The starting design is an 89-residue minibinder that sits against a fluoroacetyl-CoA-specific thioesterase-like domain-containing protein from Dictyostelia. All structures and binding outcomes here are computed estimates that no experiment has checked.

Target sequence: MMMQVGDTTEIEWTVQEKHLASSVGSGDVQVFSTPCLLALMEEACVKSIQGKLAFGSTTVGTSAQISHLAATPLNMKVRALARITQITQKKISFSIEAFDEKERIGECTHERFIVDRERFMSKCNSKSSSSPTSSTSASNGPQQ

Starting binder: GRLHLGIDLSNGNTVKAIVDEDTNEVDSVFSVVNFPLDAPPEEIEAVLRETKDRLDAASGGKYEFSVEVALNHFEDLYFIEISSRRRSQ

The predicted pose of the binder on its target:
């Protein structure tokens, strides 16, 4: 099945303690946090393209511009509705709106990049295995 | 409406592009065309030119396409980006 501009997907959570700003370090109030609102929105984007990528491909988030417009209390349901707005060879663009049970609580534009899973992880992991300057002179400063 | 274009390149790859005819902009591209960072520039330019020429023709001359490379920093590859403008009658 091929993804198309205009495809929409919705995700729903119930706000739990772990989602609160006080719990994630994004403030001291006990309301649904902005970082978790972004996580909800991103999950909707990922679900919208699930099963629609070539074998061995995945996506990674590269940018997001989020507005968190209203506060939501613990135990209330929140929803994010994602829509595909553009597809390039390697990039998928999304527009997302989010709601709680009473009102619209946020909006986001988001871009995800299509990558080969193995190549992406190999490049990421090479940062842990290489040290192009650390094996040189710095470890033996007082040498003569 | 939306204009669906599909072309075959001489290197065996396919390119699909969709133009939103209300905005006259490309809103979707599906392709596996890419180049390593050390690809000879002339090989890249040949593929870009072929892609443009075949898309222009597939649109029946309604659109002029621009095909450029962009860098994929995550995989150190070039990929293609495609845009359009409507030809005047």
């Amino acid at each position: 099945m091929m993804m198309q501009v205009g495809d929409t997907t919705e995700i729903e959570w119930t706000v739990q303690e772990k989602h609160l700003a006080s719990s994630v370090g994004s403030g001291d109030v006990q309301v649904f946090s902005t970082p978790c609102l972004l996580a909800l929105m991103e999950e909707a984007c990922v679900k919208s393209i699930q099963g629609k990528l070539a074998f061995g491909s995945t996506t990674v988030g590269t940018s997001a511009q989020i507005s968190h417009l209203a506060a939501t209390p613990l135990n209330m349901k929140v929803r994010a509705l994602a829509r595909i707005t553009q597809i390039t060879q390697k990039k998928i663009s999304f527009s997302i709106e989010a709601f709680d049970e009473k009102e619209r609580i946020g909006e986001c534009t988001h871009e995800r990049f299509i990558v080969d899973r193995e190549r992406f992880m190999s490049k990421c992991n090479s940062k842990s295995s290489s040290s192009p300057t650390s094996s040189t002179s710095a470890s033996n400063g007082p040498q003569q | 409406g939306r204009l669906h274009l599909g072309i075959d390149l001489s290197n065996g790859n396919t390119v699909k592009a969709i133009v939103d005819e209300d905005t006259n902009e490309v809103d979707s591209v599906f392709s596996v065309v890419n180049f390593p960072l050390d690809a000879p520039p002339e090989e890249i330019e040949a593929v870009l030119r072929e892609t443009k020429d075949r898309l222009d023709a597939a649109s029946g001359g309604k659109y002029e396409f621009s095909v450029e490379v962009a860098l994929n920093h995550f995989e150190d590859l070039y990929f293609i980006e495609i845009s359009s403008r409507r030809r005047s009658q």

The binder's third strand pairs with the backbone of target I87, while its fifth strand lies against target Q89, K90 and K91. The binder loop just before that fifth strand meets target F113 and a helix carrying R119, F120 and K123. Every mutation below is in the binder, and each variant is made from and compared with the reference, the best design so far.

## Positions 29 and 79

Q: We change V to A at position 29 and F to Q at position 79. V29 pairs with target I87 and touches T88 and Q89, while F79 rests against target Q89, K90 and F113. Where does this variant land relative to the reference?

A: Far below it in predicted binding, with no reliable bound arrangement. Lost nonpolar packing is a plausible cause, though the two mutations cannot be separated.

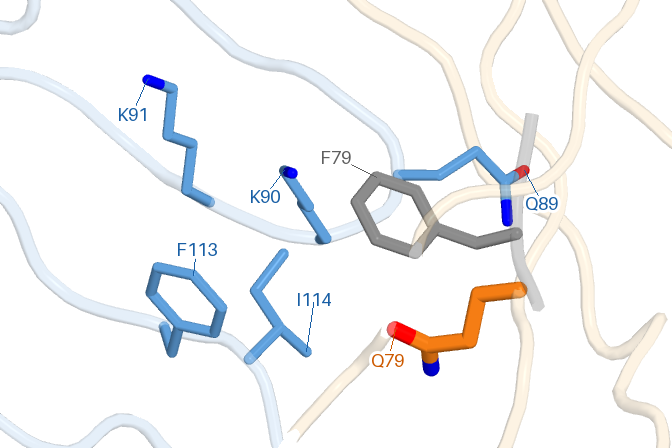
F to Q at position 79 near target Q89, K90 and F113, with the old side chain gray, the new one orange and target residues blue. Only one of the repeated predictions is pictured each time, with dashes for its possible hydrogen bonds; the text goes by what most predictions agree on, which may be fewer bonds.

## Position 2

Q: R2, in the first strand, only grazes target V5. Is there any binding benefit from R to M at position 2?

A: None; it is a predicted liability. M2 finds no lasting contact, and binder F30 loses touch with target M2. The effect may be indirect, since the arginine made so little contact.

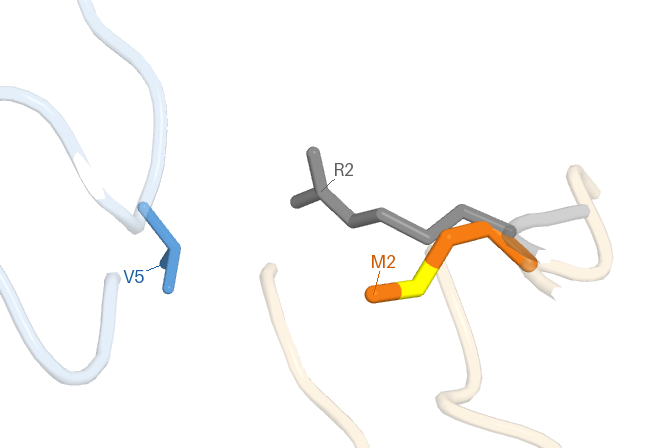
R to M at position 2, beside target V5.

## Position 74

Q: F74 reaches from the loop to target T62, F113 and F120. Does F to R at position 74 hurt binding?

A: Yes, it is predicted to hurt badly, and the binder cannot be placed with confidence. A charged guanidinium group probably suits this largely nonpolar patch poorly.

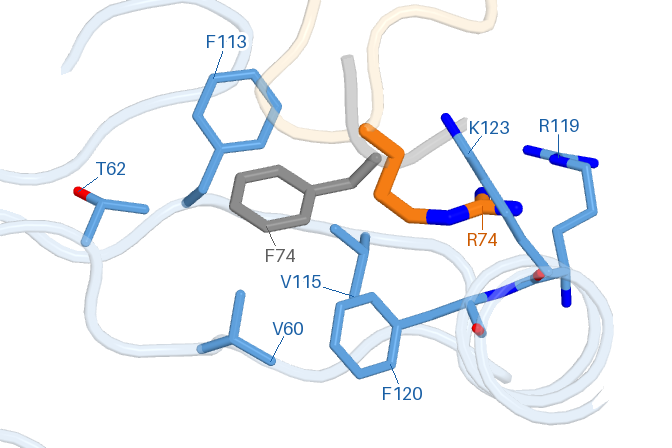
F to R at position 74, overlaid on the reference's pose, among target T62, F113 and F120.

## Positions 75 and 76

Q: E75 forms salt bridges with target K90 and R119, touches V115 and bonds to the D116 backbone; D76 pairs with target K123. Is E to D at position 75 with D to L at position 76 better, worse or a tie?

A: Much worse, by prediction, with no dependable complex. Shortening one acid and removing the other could disrupt several charge pairs at once.

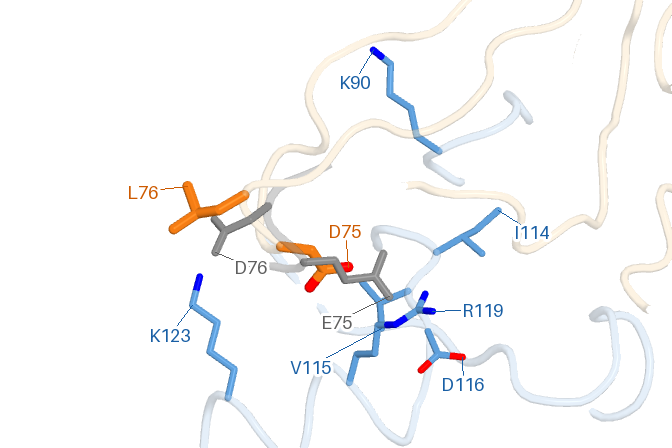
E to D at position 75 and D to L at position 76, near target K90, R119 and K123.

## Positions 30 and 79

Q: F30 lies against target M2, M3 and I87, and F79 against target Q89, K90 and F113. What should we expect from F to W at position 30 with F to E at position 79?

A: Binding is likely to be severely impaired, and no clear placement emerges. Tryptophan may be too bulky, or glutamate a poor substitute for a ring.

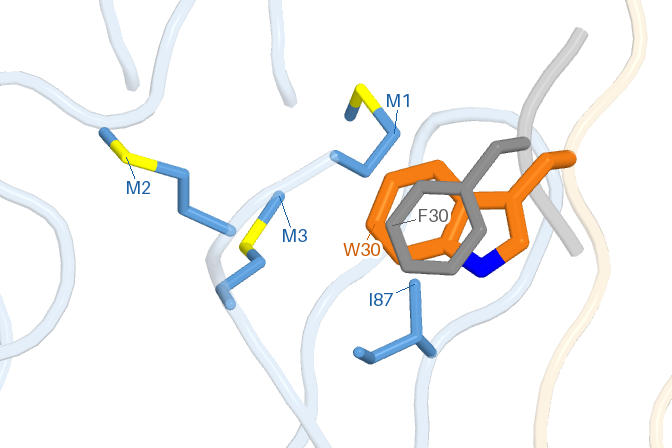
F to W at position 30, beside target M2, M3 and I87.

## Position 76

Q: D76 leans on target K123 and forms a salt bridge with it. Does D to S at position 76 give a tighter hold?

A: Seemingly not; the predicted grip loosens sharply, leaving the binder's position uncertain. Serine probably offers too little to that lysine, being both small and uncharged.

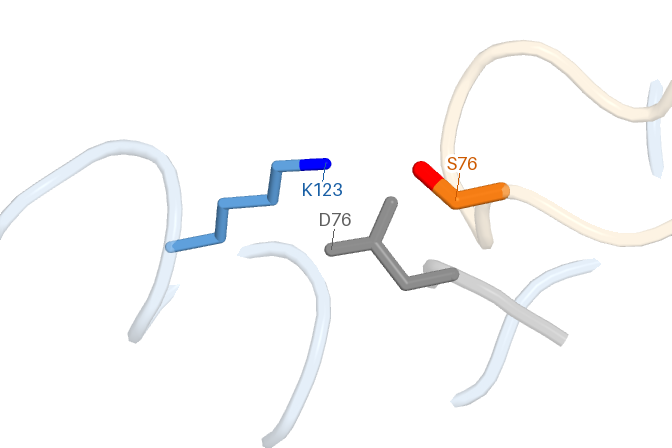
D to S at position 76, beside target K123.

## Position 27

Q: D27 touches target V5 and shares a backbone hydrogen bond with target I87. Where does D to V at position 27 land?

A: Far below the reference in the predictions, without a trustworthy complex. Valine generally suits strands and can make the same backbone bond, so the contacts do not explain this result.

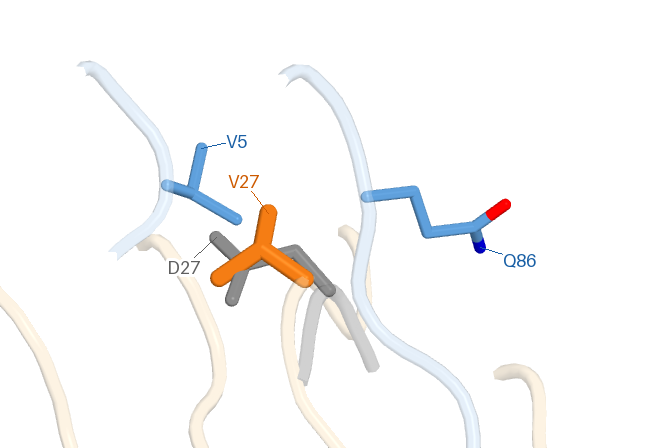
D to V at position 27, near target V5 and Q86.

## Position 76 again

Q: Consider again the salt bridge from D76 to target K123. Is there any benefit from D to F at position 76?

A: None; modelled binding weakens. F76 still rests on the lysine, but the salt bridge goes, as do binder H73's bond to target K123 and binder F30's contact with target M2. Packing apparently replaces charge pairing only in part.

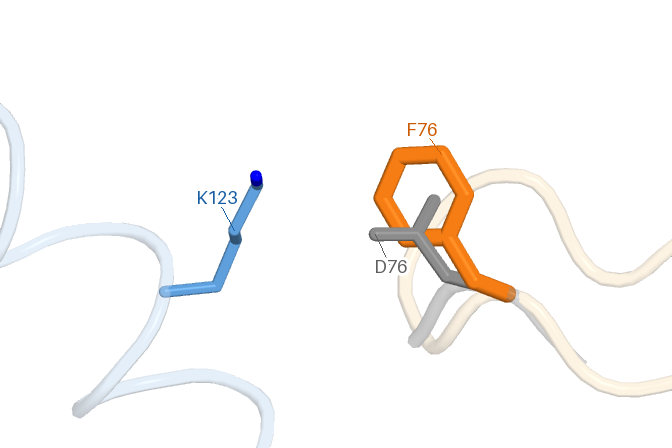
D to F at position 76, beside target K123.

## Positions 32 and 79

Q: V32, in a loop, brushes target Q89, while F79 covers target Q89, K90 and F113. Does V to D at position 32 with F to Y at position 79 hurt binding?

A: No, it is predicted to help, and this variant becomes the reference. Both residues keep their contacts, and binder S31 gains a backbone hydrogen bond to target Q89. That bond, with aromatic packing preserved, may explain the gain, but neither mutation can be credited alone.

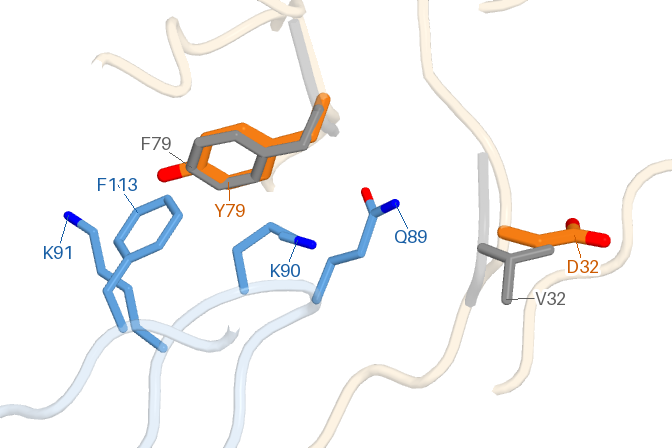
F to Y at position 79 and V to D at position 32, near target Q89, K90 and F113.

## Positions 28 and 76

Q: S28, in the third strand, skims target V5 and I87; D76 pairs with target K123. Is S to M at position 28 with D to Q at position 76 better, worse or a tie?

A: Far worse in computed binding, with no convincing bound structure. The missing negative charge is one suspect, and crowding by methionine is another.

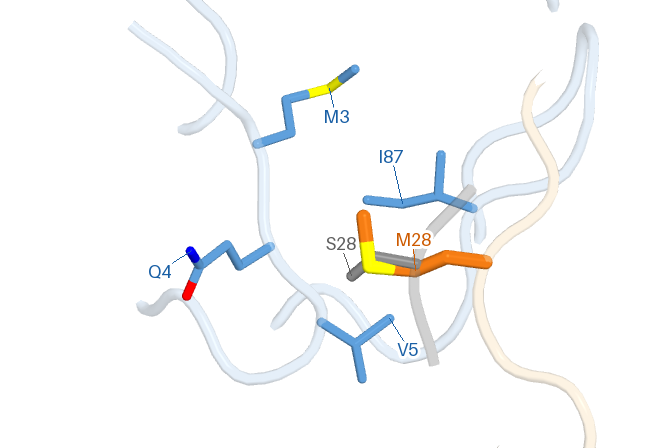
S to M at position 28, near target M3, V5 and I87.

## Position 72

Q: N72, in the fourth strand, touches target F113. What outcome should we expect from N to D at position 72?

A: Binding is predicted to improve, and the mutation joins the reference. D72 keeps the F113 contact and adds a salt bridge with target K90, probably the source of the gain, as its shape hardly changes. Binder V29 stops touching target Q89, and binder E75 loses both its contact with target V115 and a close approach to the like charge of D116.

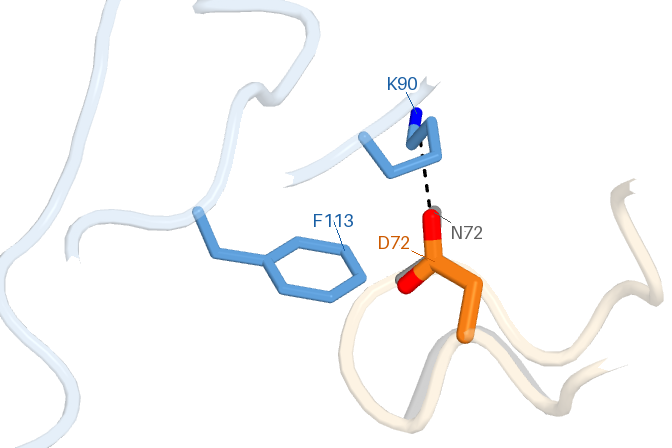
N to D at position 72, beside target K90 and F113.

## Positions 29 and 74

Q: V29 pairs with target I87 and touches T88; F74 now nestles among target V60, T62, F113, V115 and F120. Does V to N at position 29 with F to S at position 74 tighten the hold?

A: Seemingly not; the modelled grip is far looser. N29 adds a backbone bond to target Q89, but S74 makes only glancing contacts, and binder F30 leaves target M3. Serine is probably too small for the patch, though asparagine may share the blame.

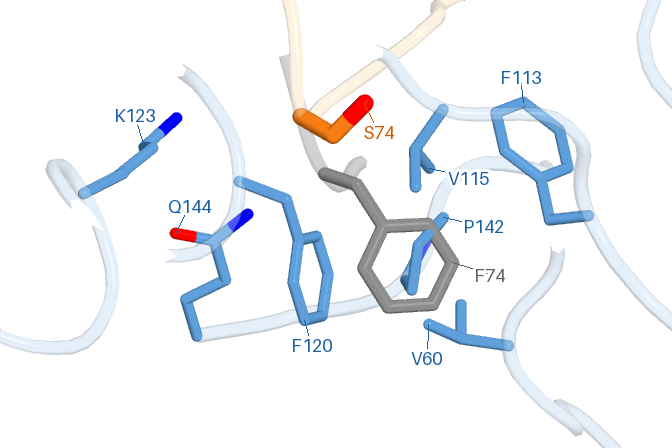
F to S at position 74, among target F113, V115 and F120.

## Position 75

Q: E75 bonds to the backbone of target D116 and pairs with target R119. Where does E to K at position 75 land?

A: Far below the reference, as modelled. K75 touches R119 and bonds to it through its own backbone, but loses the salt bridge and the D116 bond, and sits near target K90. Repulsion between positive charges likely adds to the cost.

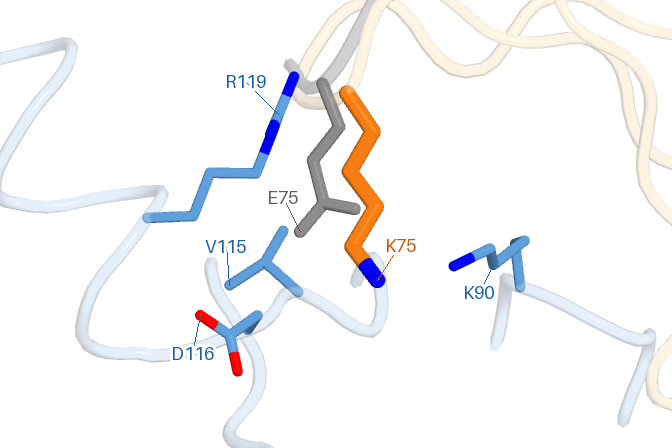
E to K at position 75, near target K90, D116 and R119.

## Positions 27 and 30

Q: D27 meets target V5 and I87, and F30 meets target M2, M3 and I87. Is there any benefit from D to V at position 27 with F to Y at position 30?

A: None; the pair is an expected liability. V27 keeps the old contacts and binder R2 engages target V5, but Y30 trades packing against both methionines for a hydrogen bond to the M3 backbone. That trade may cost something, although V27 already fared badly alone.

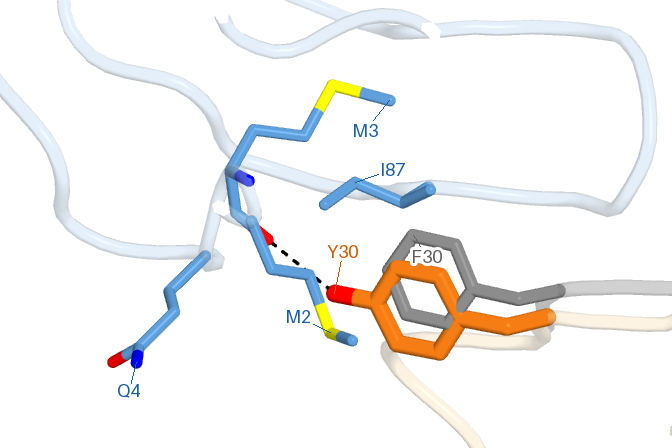
F to Y at position 30, beside target M2, M3 and I87.

## Position 74 again

Q: F74 contacts target V60, T62, F113, V115 and F120. Does F to K at position 74 hurt binding?

A: Yes, predicted binding suffers. K74 keeps all these partners except T62. Its hydrocarbon stem can lie along the patch, but a flexible, charged chain presumably fits less well than a ring.

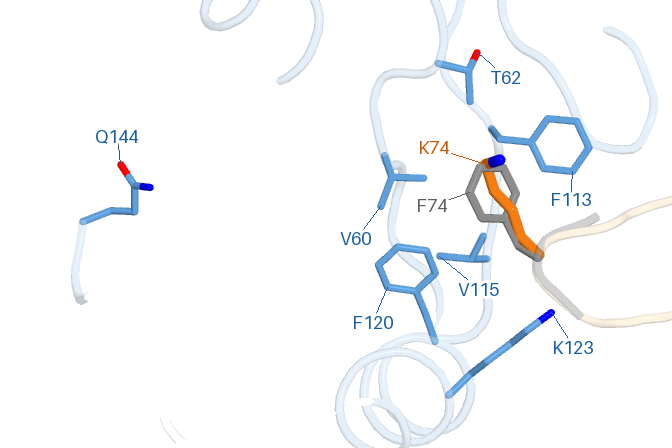
F to K at position 74, among target V60, F113, V115 and F120.

## Position 29

Q: V29 pairs with target I87 and rests against T88. Is V to N at position 29, on its own, better, worse or a tie?

A: Worse, by prediction. The backbone bond survives, but the T88 contact goes, along with binder F30's contact with target M3. Valine's branched shape may help hold this strand in place.

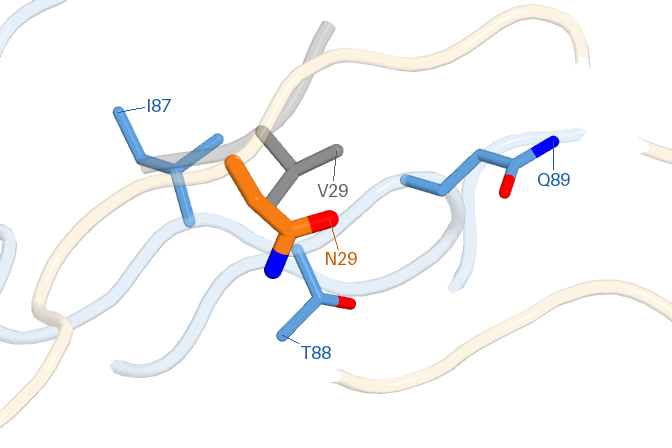
V to N at position 29, beside target I87, T88 and Q89.

## Positions 29 and 72

Q: V29 meets target I87 and T88; D72 pairs with target K90 and touches F113. What should we expect from V to Q at position 29 with D to V at position 72?

A: A large predicted loss. Q29 keeps its partners, although binder F30 again leaves target M3. V72 merely touches K90, giving up F113 and the salt bridge, which plausibly accounts for part of the drop.

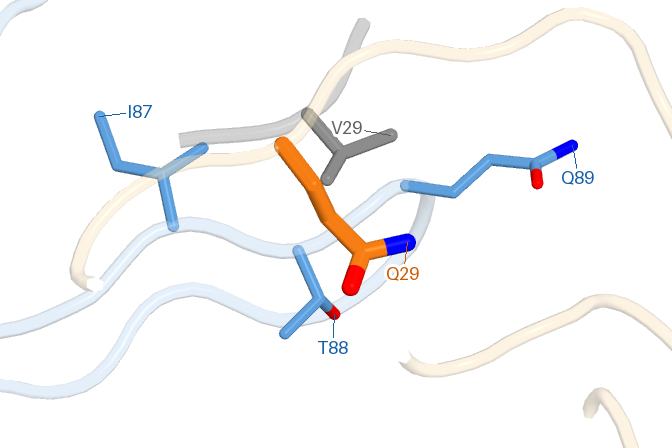
V to Q at position 29, beside target I87, T88 and Q89.

## Positions 74 and 76

Q: F74 fills the patch around target F113 and F120, and D76 pairs with target K123. Does F to Q at position 74 with D to Q at position 76 hold more tightly?

A: Seemingly not; the computed grip loosens. Q74 misses F120, Q76 scarcely reaches K123, and binder H73 and E81 lose their links to target K123 and K91. New contacts from binder V29 and E75 apparently cannot compensate.

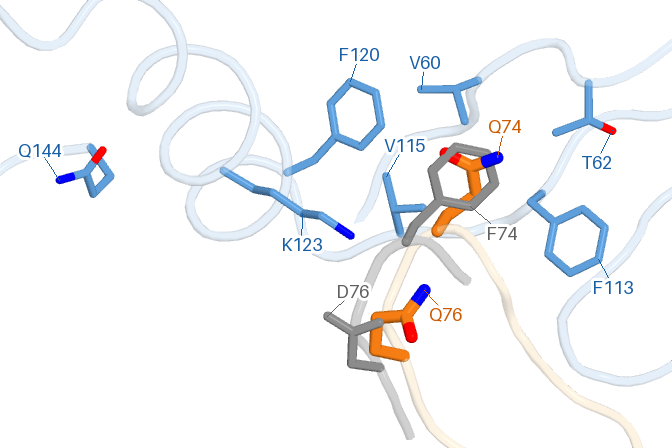
F to Q at position 74 and D to Q at position 76, near target F113, F120 and K123.

## Positions 79 and 80

Q: Y79 lies against target Q89, K90 and F113, and the backbone of I80 bonds to target Q89. Where does Y to S at position 79 with I to N at position 80 land?

A: Far below the reference in predicted binding. N80 keeps the backbone bond, but S79 only brushes Q89 and K90, and binder E81 loses its salt bridge with target K91. The missing ring is a likely contributor, though not isolated here.

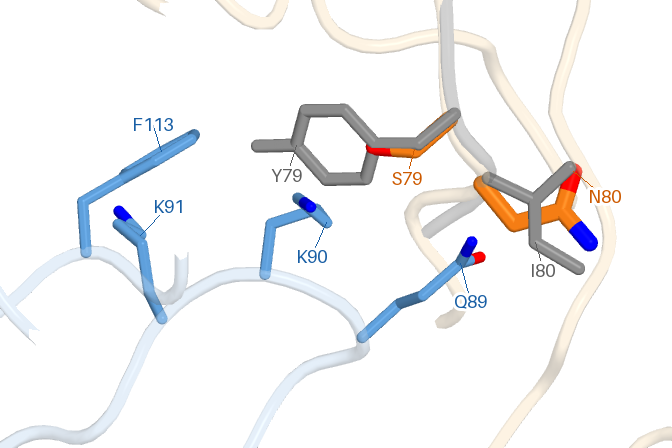
Y to S at position 79 and I to N at position 80, near target Q89, K90, K91 and F113.

## The design and its target

The best design carries V to D at position 32, N to D at position 72 and F to Y at position 79. It is predicted to bind far better than the start, with a confidently modelled interface.

Final binder: GRLHLGIDLSNGNTVKAIVDEDTNEVDSVFSDVNFPLDAPPEEIEAVLRETKDRLDAASGGKYEFSVEVALDHFEDLYYIEISSRRRSQ

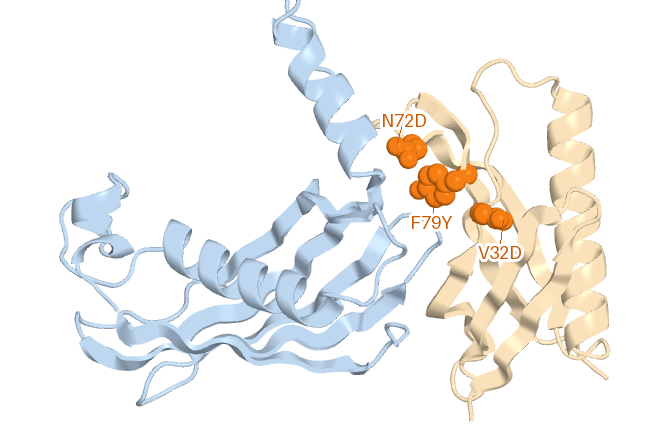
The final complex, with the target pale blue, the binder pale orange and side chains that differ from the start as orange spheres.

The predictions favor aromatic residues flanked by acids. Binder F74 covers the target patch of V60, T62, F113, V115 and F120, while a ring at position 79 lies against target Q89, K90 and F113, doing best as tyrosine alongside binder D32. Around them, binder D72, E75, D76 and E81 pair with target K90, R119, K123 and K91, respectively.

Along the paired strand, the predictions favor keeping binder D27, a branched valine at position 29 and F30 against the target's methionines, with backbone bonds to target I87 and Q89. Binder R2 is also worth keeping despite its faint contact. The changes to avoid are small or charged replacements for the rings, polar amides at position 29, a positive charge at position 75 and removal of the acids that face the target's lysines.